The target was the FAD-linked sulfhydryl oxidase of African swine fever virus.

Target sequence: MLHWGPKFWRALHLYAIFFSDAPNWKEKYEAIQWILNFIESLPCTMCRHHAFSYLTKNPLTLNNSEDFQYWTFAFHNNVNKRLNKKIISWSEYKNIYEQSILKTIEYGKTDFIGAWSSL

Starting nanobody, numbered sequentially along the chain: QVQLQESGGGLVQAGGSLRLSCAASGYTGSIKFTAWYRQAPGKEREFVAAILRSGATRYADSVKGRFTISRDNAKNTVYLQMNSLKPEDTAVYYCAAMSNLEVPGDGYWGQGTQVTVSS

Modelled complex:
């Protein structure tokens, strides 16, 4: 029950990866709201409580996409540590998600394929 | 608003080389990745190569080792160097620039450039 599932993590990390590299105030506000809604959508009360506690102690870093990605990476590692799961390095994180994006572009397992098919 | 202008297509003999360019103008800071696709007569459009803003790349198996995708950040231009060309590479080549993987139809496309490889 305490595992958030790969789809929740994928959504979080992709949101940060596609966040603006030079965000304005509105984009930062929208990211804050998105994160609050993301936490509220977690499947268990204990999971939501721990995520809100983490956010309170570790404010979002929204100066650019890389800062936001680092926040999501650190959050994911914090959860995994609490669950006695493997934690990863920043370089491992970057490699995993870059390769996932590139494979999605080639094989079309995401909304990217939807965009192509609508042309 | 991003505008893409493709160039570098033409007629070449088998074994030859061509270099395609995809020049971007407008709000280019929003681009997270650029990809090349191609479409031969009677076939569906297929992936050729992609490059992320970070510089990470991926190639279709059919072009790996012969084609190289690269970018010149100063010129906002992505290149496709095509070596050892085969008649099977004959197609219209399209570049696409994307700012968001999760929003269908948000991508920008060039009008295509014809590559014809004669035997």
């Amino acid at each position: 029950m305490l595992h958030w599932g790969p789809k929740f993590w994928r959504a979080l990390h992709l949101y940060a990866i596609f966040f603006s590299d030079a965000p304005n105030w509105k984009e930062k506000y929208e990211a804050i709201q998105w994160i609050l809604n993301f936490i509220e959508s977690l499947p268990c009360t204990m999971c939501r409580h721990h995520a809100f506690s983490y956010l309170t102690k570790n404010p979002l870093t929204l100066n650019n996409s890389e800062d936001f990605q680092y926040w999501t990476f650190a959050f994911h590692n914090n959860v995994n540590k609490r669950l006695n799961k493997k934690i990863i390095s920043w370089s491992e994180y970057k490699n995993i998600y870059e390769q996932s994006i590139l494979k999605t572009i080639e094989y079309g397992k995401t909304d990217f394929i939807g965009a192509w098919s609508s042309l | 608003q991003v505008q893409l202008q493709e160039s570098g297509g033409g007629l070449v003999q088998a074994g030859g080389s061509l270099r395609l360019s995809c020049a971007a103008s407008g709000y280019t800071g929003s681009i997270k990745f650029t990809a090349w696709y191609r479409q031969a007569p009677g076939k569906e459009r297929e992936f050729v190569a992609a490059i992320l803003r970070s510089g990470a790349t991926r190639y279709a198996d059919s072009v790996k080792g012969r084609f190289t995708i690269s970018r010149d950040n100063a010129k906002n231009t992505v290149y496709l160097q095509m070596n050892s060309l085969k008649p099977e590479d004959t197609a219209v080549y399209y570049c696409a620039a994307m700012s968001n993987l999760e929003v269908p139809g948000d991508g920008y496309w060039g009008q295509g450039t014809q590559v014809t490889v004669s035997s």

All structures and outcomes here came from comparing computed predictions, and none was measured.

## Design 1: S30N/T57A/N100G

Once S30N/T57A/N100G was introduced, the predicted binding became neither tighter nor weaker. In CDR1, N30 made a hydrogen bond to target S20 that serine had not. Binder positions 57 and 100 only grazed target L102 and F18, before and after. Elsewhere, binder K32 gained a hydrogen bond to target S65, while binder L101 lost its packing against target T104. The starting nanobody remained the parent sequence.

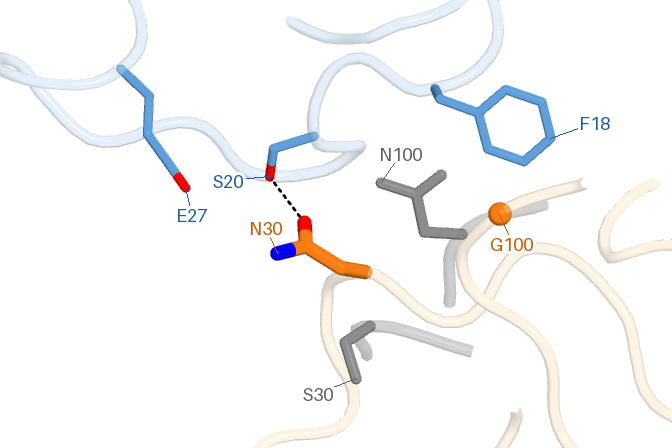
S30N and N100G with target F18, S20 and E27, showing old side chains in gray, new ones in orange and target residues in blue. The close-ups each come from a single predicted structure, whose polar contacts are dashed; the text follows the consensus of the predictions, so the two can differ.

## Design 2: E102D

The computed binding verdict on E102D was steady, and the substitution was not kept. Either acid at this CDR3 position merely brushed target R10 and L14, so shortening it probably cost little. Binder L101 gained packing against target L14 without evident benefit.

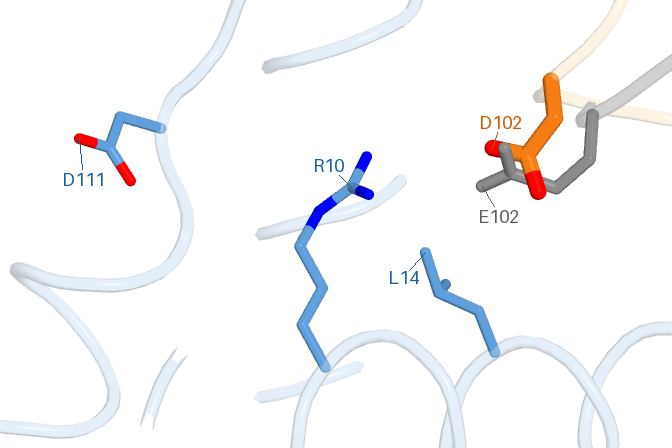
E102D with target R10, L14 and D111.

## Design 3: G29A

With G29A in CDR1, the binder was predicted to hold the target as before. The added methyl group extended a glancing contact with target D21 to A22. Binder N100 settled against target F18, while binder R58 lost its packing with target E106 and its hydrogen bond to Y107. The parent sequence stayed.

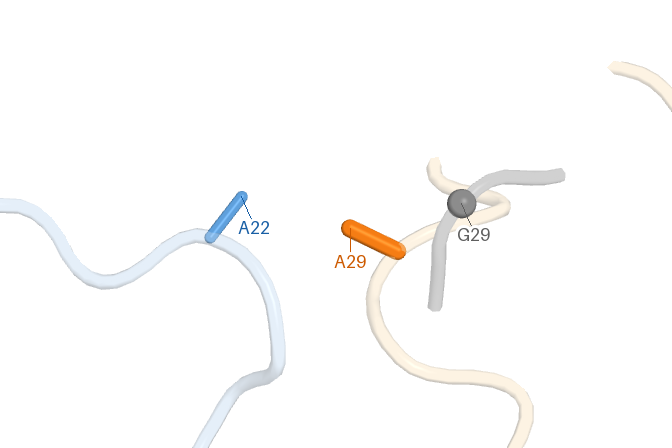
G29A with target A22.

## Design 4: L52W/R53K/N100H/E102V

Given L52W/R53K/N100H/E102V, the expected binding was greatly diminished, and the set was dropped. In the parent's CDR2, L52 had rested against target E98 and L102, and R53 had formed a salt bridge with target D21. The two CDR3 positions had been marginal. The variant could not be placed reliably on the target. A bulky tryptophan may have crowded the target helix, but that substitution was not tested alone.

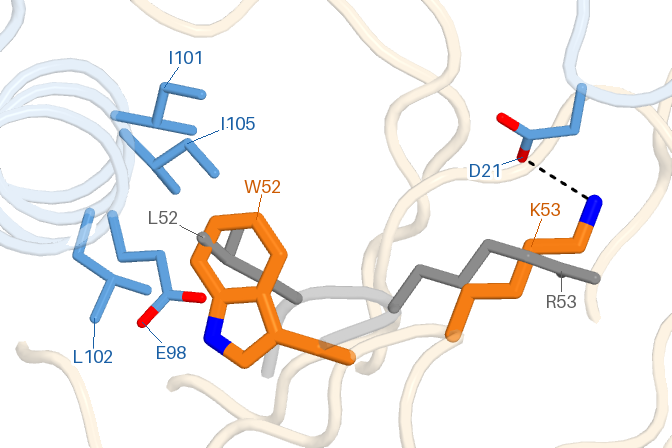
L52W and R53K with target D21, E98, I101, L102 and I105.

## Design 5: G29A/S30N/N100G

In predicted binding, G29A/S30N/N100G left the binder on par with the parent sequence, which was retained. N30 packed against target S20 and hydrogen-bonded to both S20 and the D21 backbone, while A29 and G100 stayed peripheral. The binder shifted, gaining contacts that included a salt bridge from its E44 to target K109, but losing others with target Y107 and T104. These changes may have offset each other.

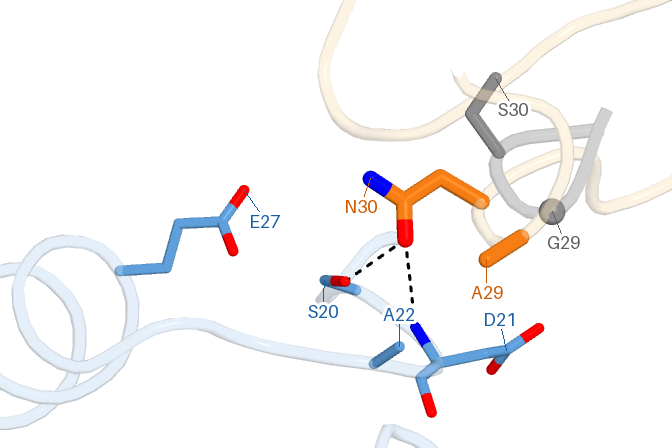
S30N and G29A with target S20, D21, A22 and E27.

## Design 6: S30N/R53K/N100G/P104E

The prediction for S30N/R53K/N100G/P104E read as a gain in affinity, and this design became the parent sequence. K53 preserved the salt bridge to target D21 and also packed against it, as lysine's flexible hydrocarbon stem allows. N30 added packing and a hydrogen bond with target S20. G100 still skimmed target F18, position 104 made no lasting contact, and binder R58 lost its hydrogen bond to target Y107. No single substitution could be credited.

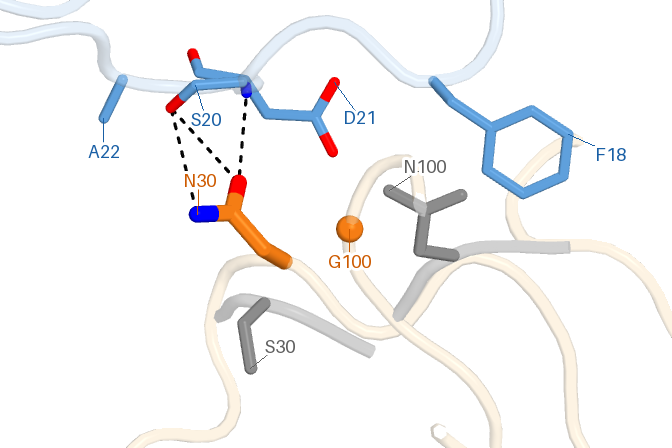
S30N and N100G with target F18, S20, D21 and A22.

## Design 7: K32T/G100I/L101D/G105Q

Once K32T/G100I/L101D/G105Q was introduced, the nanobody became a far weaker binder in the model, with no dependable placement, and the set was discarded. K32 had hydrogen-bonded to the backbone of target I17 and F19, packed against F18 and paired with D21. Threonine lacks the reach and charge for that role. L101D also put a charge where leucine had met target F18. Either could explain the loss, although the substitutions at 100 and 105 may have contributed.

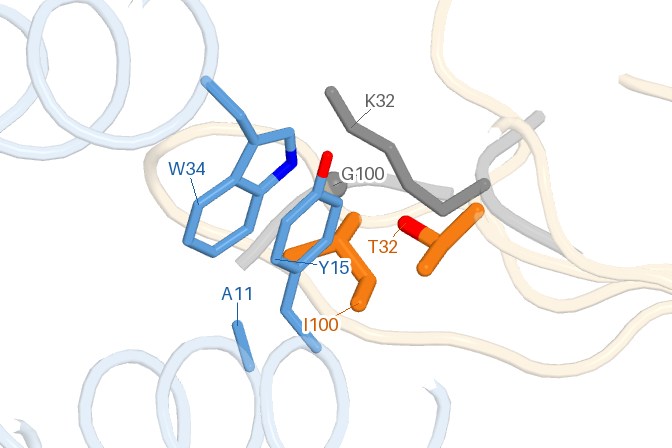
K32T and G100I with target A11, Y15 and W34, the old binder superimposed on the new pose.

## Design 8: N30S

For N30S, the modelled verdict was no change in binding, so N30 stayed. Restoring serine removed the hydrogen bond and packing with target S20, while binder L101 gained packing against target I105, F112 and W116. The asparagine's contacts were apparently either dispensable or compensated for.

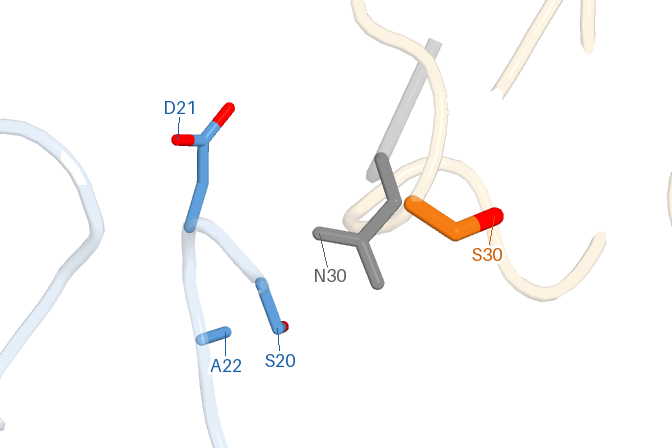
N30S with target S20, D21 and A22.

## Design 9: G29A/V103I/D106Y

The G29A/V103I/D106Y variant was computed to bind as before and was not carried forward. Position 29 still only grazed target D21, and CDR3 positions 103 and 106 had no stable partner in either form, which may explain their tolerance. New contacts from binder Y37 to target W116 and from binder L101 to target L14 brought no clear advantage.

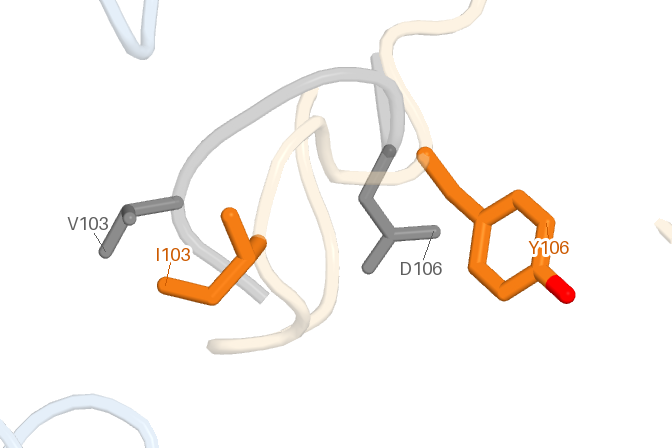
V103I and D106Y, the old binder superimposed on the new pose, with no target residue near enough to draw.

## Design 10: G29F/N30S/K53R/M98A

Given G29F/N30S/K53R/M98A, the model expected diminished binding, and the parent sequence stood. S30 gave up the contacts with target S20, and R53 kept the salt bridge to target D21 but lost the packing. F29 remained marginal, and neither residue at binder position 98 engaged the target. Since N30S alone had been neutral, the loss presumably involved the other substitutions or their combination.

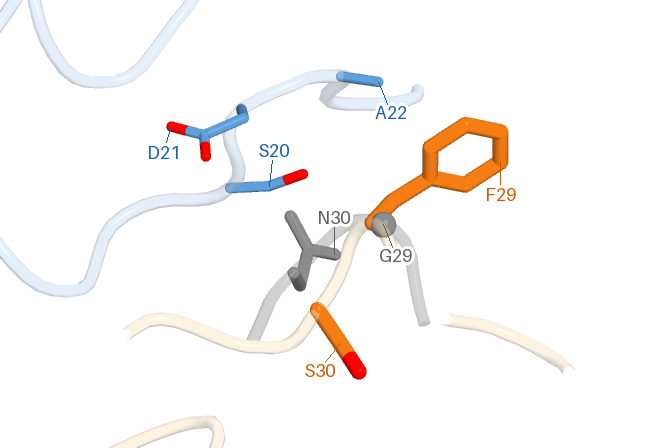
N30S and G29F with target S20, D21 and A22.

## Design 11: G29A/E102D/D106Y

For binding the target, G29A/E102D/D106Y was predicted to match the parent sequence, and it was set aside. A29 and Y106 lightly touched target D21 and I113, respectively, and position 102 stayed unengaged. Binder F33, Y37 and R45 gained packing against target I101, F112 and T110, while binder N30 lost its hydrogen bond to target S20.

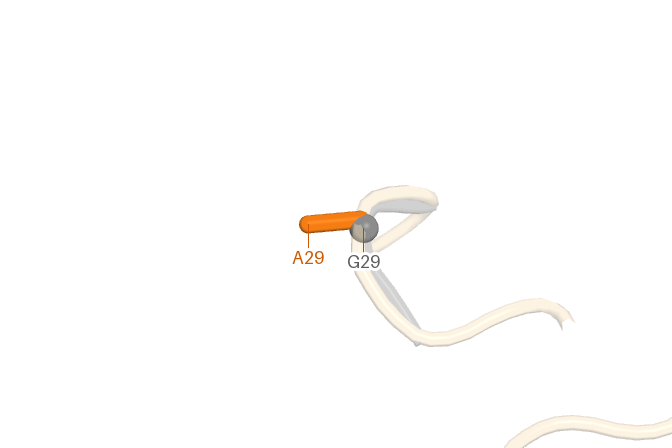
G29A, with no target residue near enough to draw.

## Design 12: K32D/G100Y/L101F

The computed reading of K32D/G100Y/L101F was a large loss in affinity, so the parent sequence stayed. No trustworthy bound arrangement emerged. K32D reversed the charge that had paired with target D21, plausibly turning attraction into repulsion. The two new aromatic rings might also have crowded target F18, where glycine and leucine had fitted.

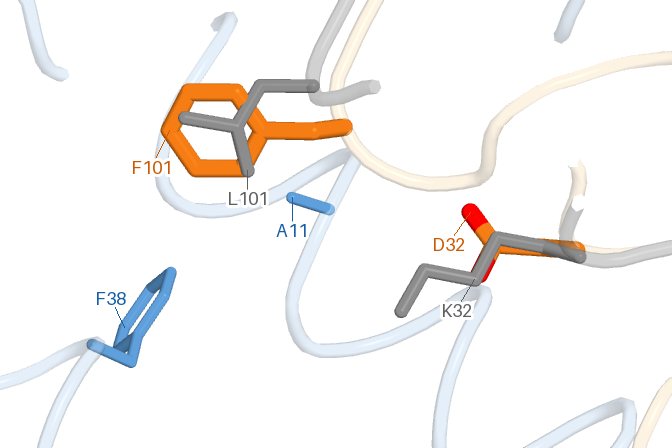
L101F and K32D with target A11 and F38, the old binder superimposed on the new pose.

## Design 13: K32L/L101V/E104Y

Once K32L/L101V/E104Y was introduced, predicted binding became far weaker, and the design was rejected. Its position on the target was uncertain. Leucine could not supply K32's hydrogen bonds or salt bridge, valine shortened the side chain that had met target F18, and E104 had held no stable contact. Binder K32 and L101 were always replaced together, so their separate importance remained unresolved.

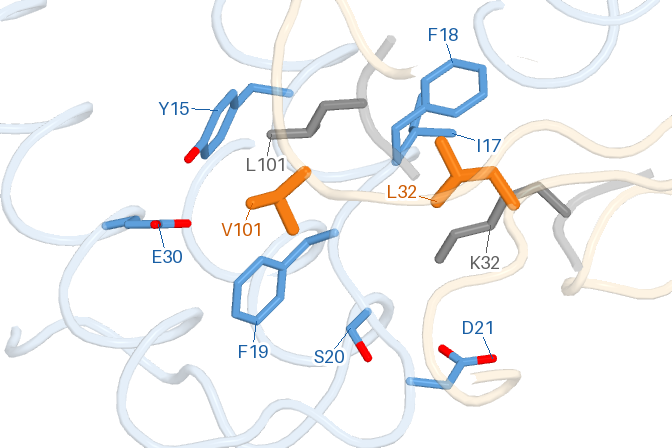
K32L and L101V with target Y15, I17, F18, F19, S20, D21 and E30.

## Design 14: G105K

The predicted binding verdict on G105K was slightly improved, and it joined the parent sequence. Neither glycine nor lysine at this CDR3 position touched the target consistently, so the contacts did not explain the small gain.

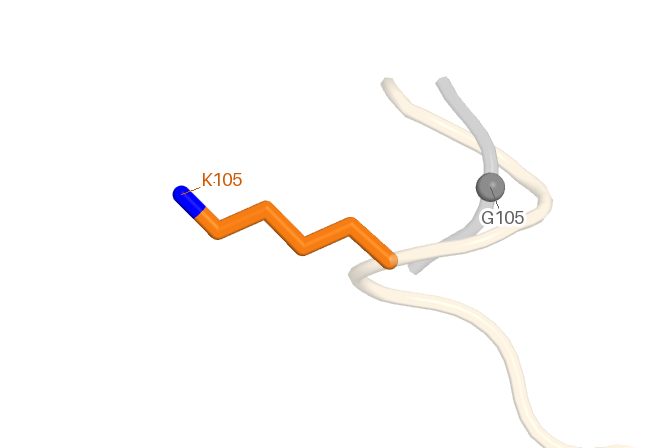
G105K, the old binder superimposed on the new pose, with no target residue near enough to draw.

## Design 15: G29A/T57A/E102D/D106Y

Carrying G29A/T57A/E102D/D106Y, the nanobody was expected to bind much as before, and the parent sequence was kept. A29 formed a backbone-to-backbone hydrogen bond with target D21, and binder K32 gained a hydrogen bond to target S65. Position 57 still brushed target L102, while binder positions 102 and 106 remained without steady partners.

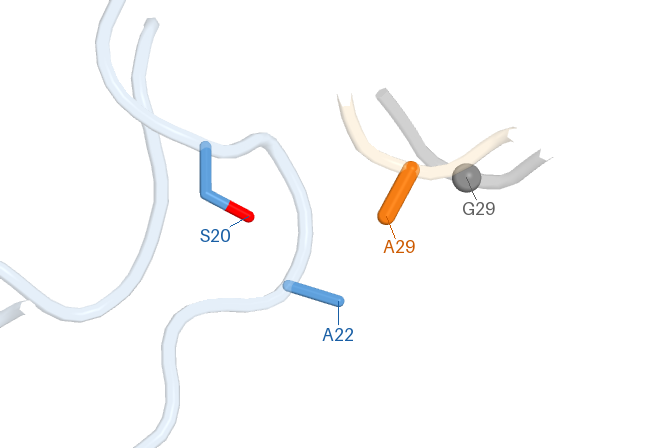
G29A with target S20 and A22.

## Design 16: G29A/T57A/V103I

Given G29A/T57A/V103I, the model expected essentially unaltered binding, and the set was not adopted. A29 again bonded to the backbone of target D21 and now packed against A22, while A57 and I103 only skimmed target L102 and I105. Binder Y27, K32 and F33 gained contacts with target E27, S65 and I101, respectively. Extra contacts were again a poor guide to the outcome.

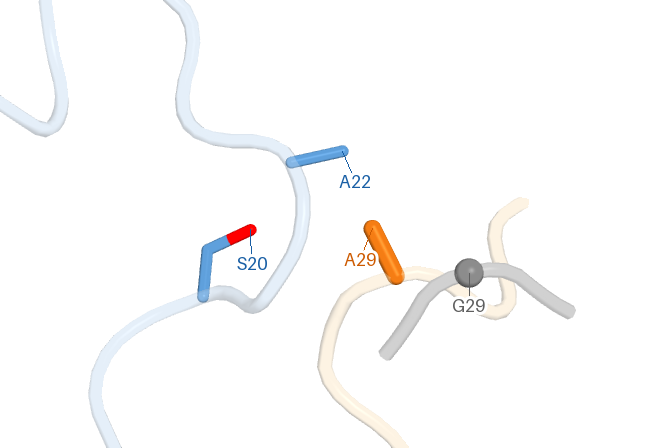
G29A with target S20 and A22.

## Design 17: F33V/L52N/R58N

In predicted binding, F33V/L52N/R58N made the binder superior to the parent sequence, which it replaced. In CDR1, F33 had packed against target F18 and I105, whereas the smaller V33 met L102 and I105. In CDR2, N52 traded packing against target E98 and L102 for a hydrogen bond to E98. N58 hydrogen-bonded to target E106, replacing arginine's salt bridge there and its packing along L102, K103 and E106.

Elsewhere, binder Y27 gained hydrogen bonds to target S20 and E27, and binder K32 to target S65, while binder A50 lost its packing with target I105. Smaller side chains may have fitted this helix better, with amides serving its glutamates, but none of the substitutions was tested alone.

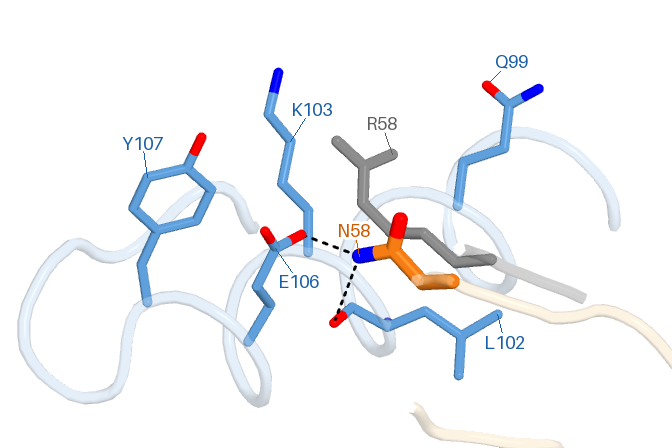
R58N with target Q99, L102, K103, E106 and Y107.

## Design 18: E104L

The prediction for E104L read as a large loss in affinity, so glutamate was retained. Binder E104 had made no lasting target contact, and the variant could not be placed with confidence, leaving the result unexplained by contacts. Leucine might have altered the CDR3 conformation. A strict need for negative charge seemed unlikely, because the starting design had carried proline here.

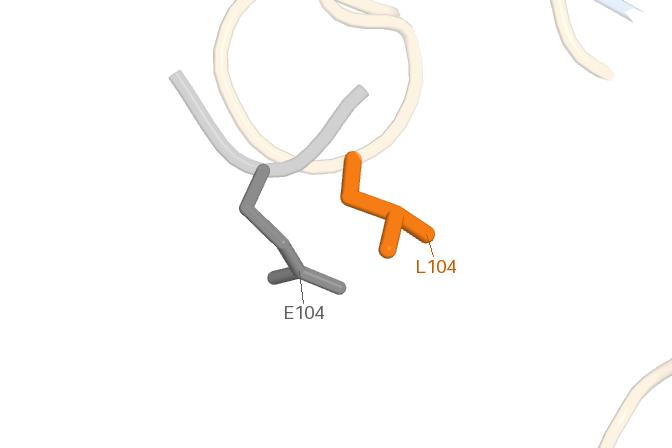
E104L, with no target residue near enough to draw.

## The resulting binder

Design 17 was the best overall, carrying S30N/F33V/L52N/R53K/R58N/N100G/P104E/G105K. Its predicted binding was far better than that of the starting nanobody, although its interface was modelled with only moderate confidence.

Final sequence: QVQLQESGGGLVQAGGSLRLSCAASGYTGNIKVTAWYRQAPGKEREFVAAINKSGATNYADSVKGRFTISRDNAKNTVYLQMNSLKPEDTAVYYCAAMSGLEVEKDGYWGQGTQVTVSS

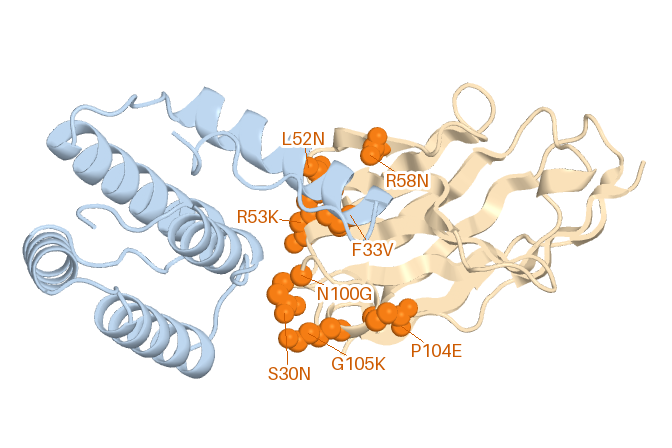
The whole final complex, with the target in pale blue, the binder in pale orange and side chains that differ from the start as orange spheres.

Around target residues I17 to D21, the predictions favored positive charge and hydrogen bond donors. Binder K32 bonded to the target backbone and S65, lay against F18 and shared D21 with binder K53. Binder Y27 reached target S20 and E27, and the backbone of binder G29 bonded to that of target D21.

Along the target helix from E98 to E106, they favored a combination of compact side chains: nonpolar V33 against target L102 and I105, polar N52 and S54 for target E98, and N58 for target E106. Binder A56 and F47 packed against those same glutamates. In CDR3, the aliphatic L101 covered a largely hydrophobic patch formed by target L14, F18, I101, T104 and I113.

The predictions argued against replacing binder K32 and L101 together, against leucine at binder position 104, and against the combinations containing L52W or G29F. Alanine at binder positions 29 and 57, and the substitutions E102D, V103I and D106Y, were tolerated but offered no predicted gain.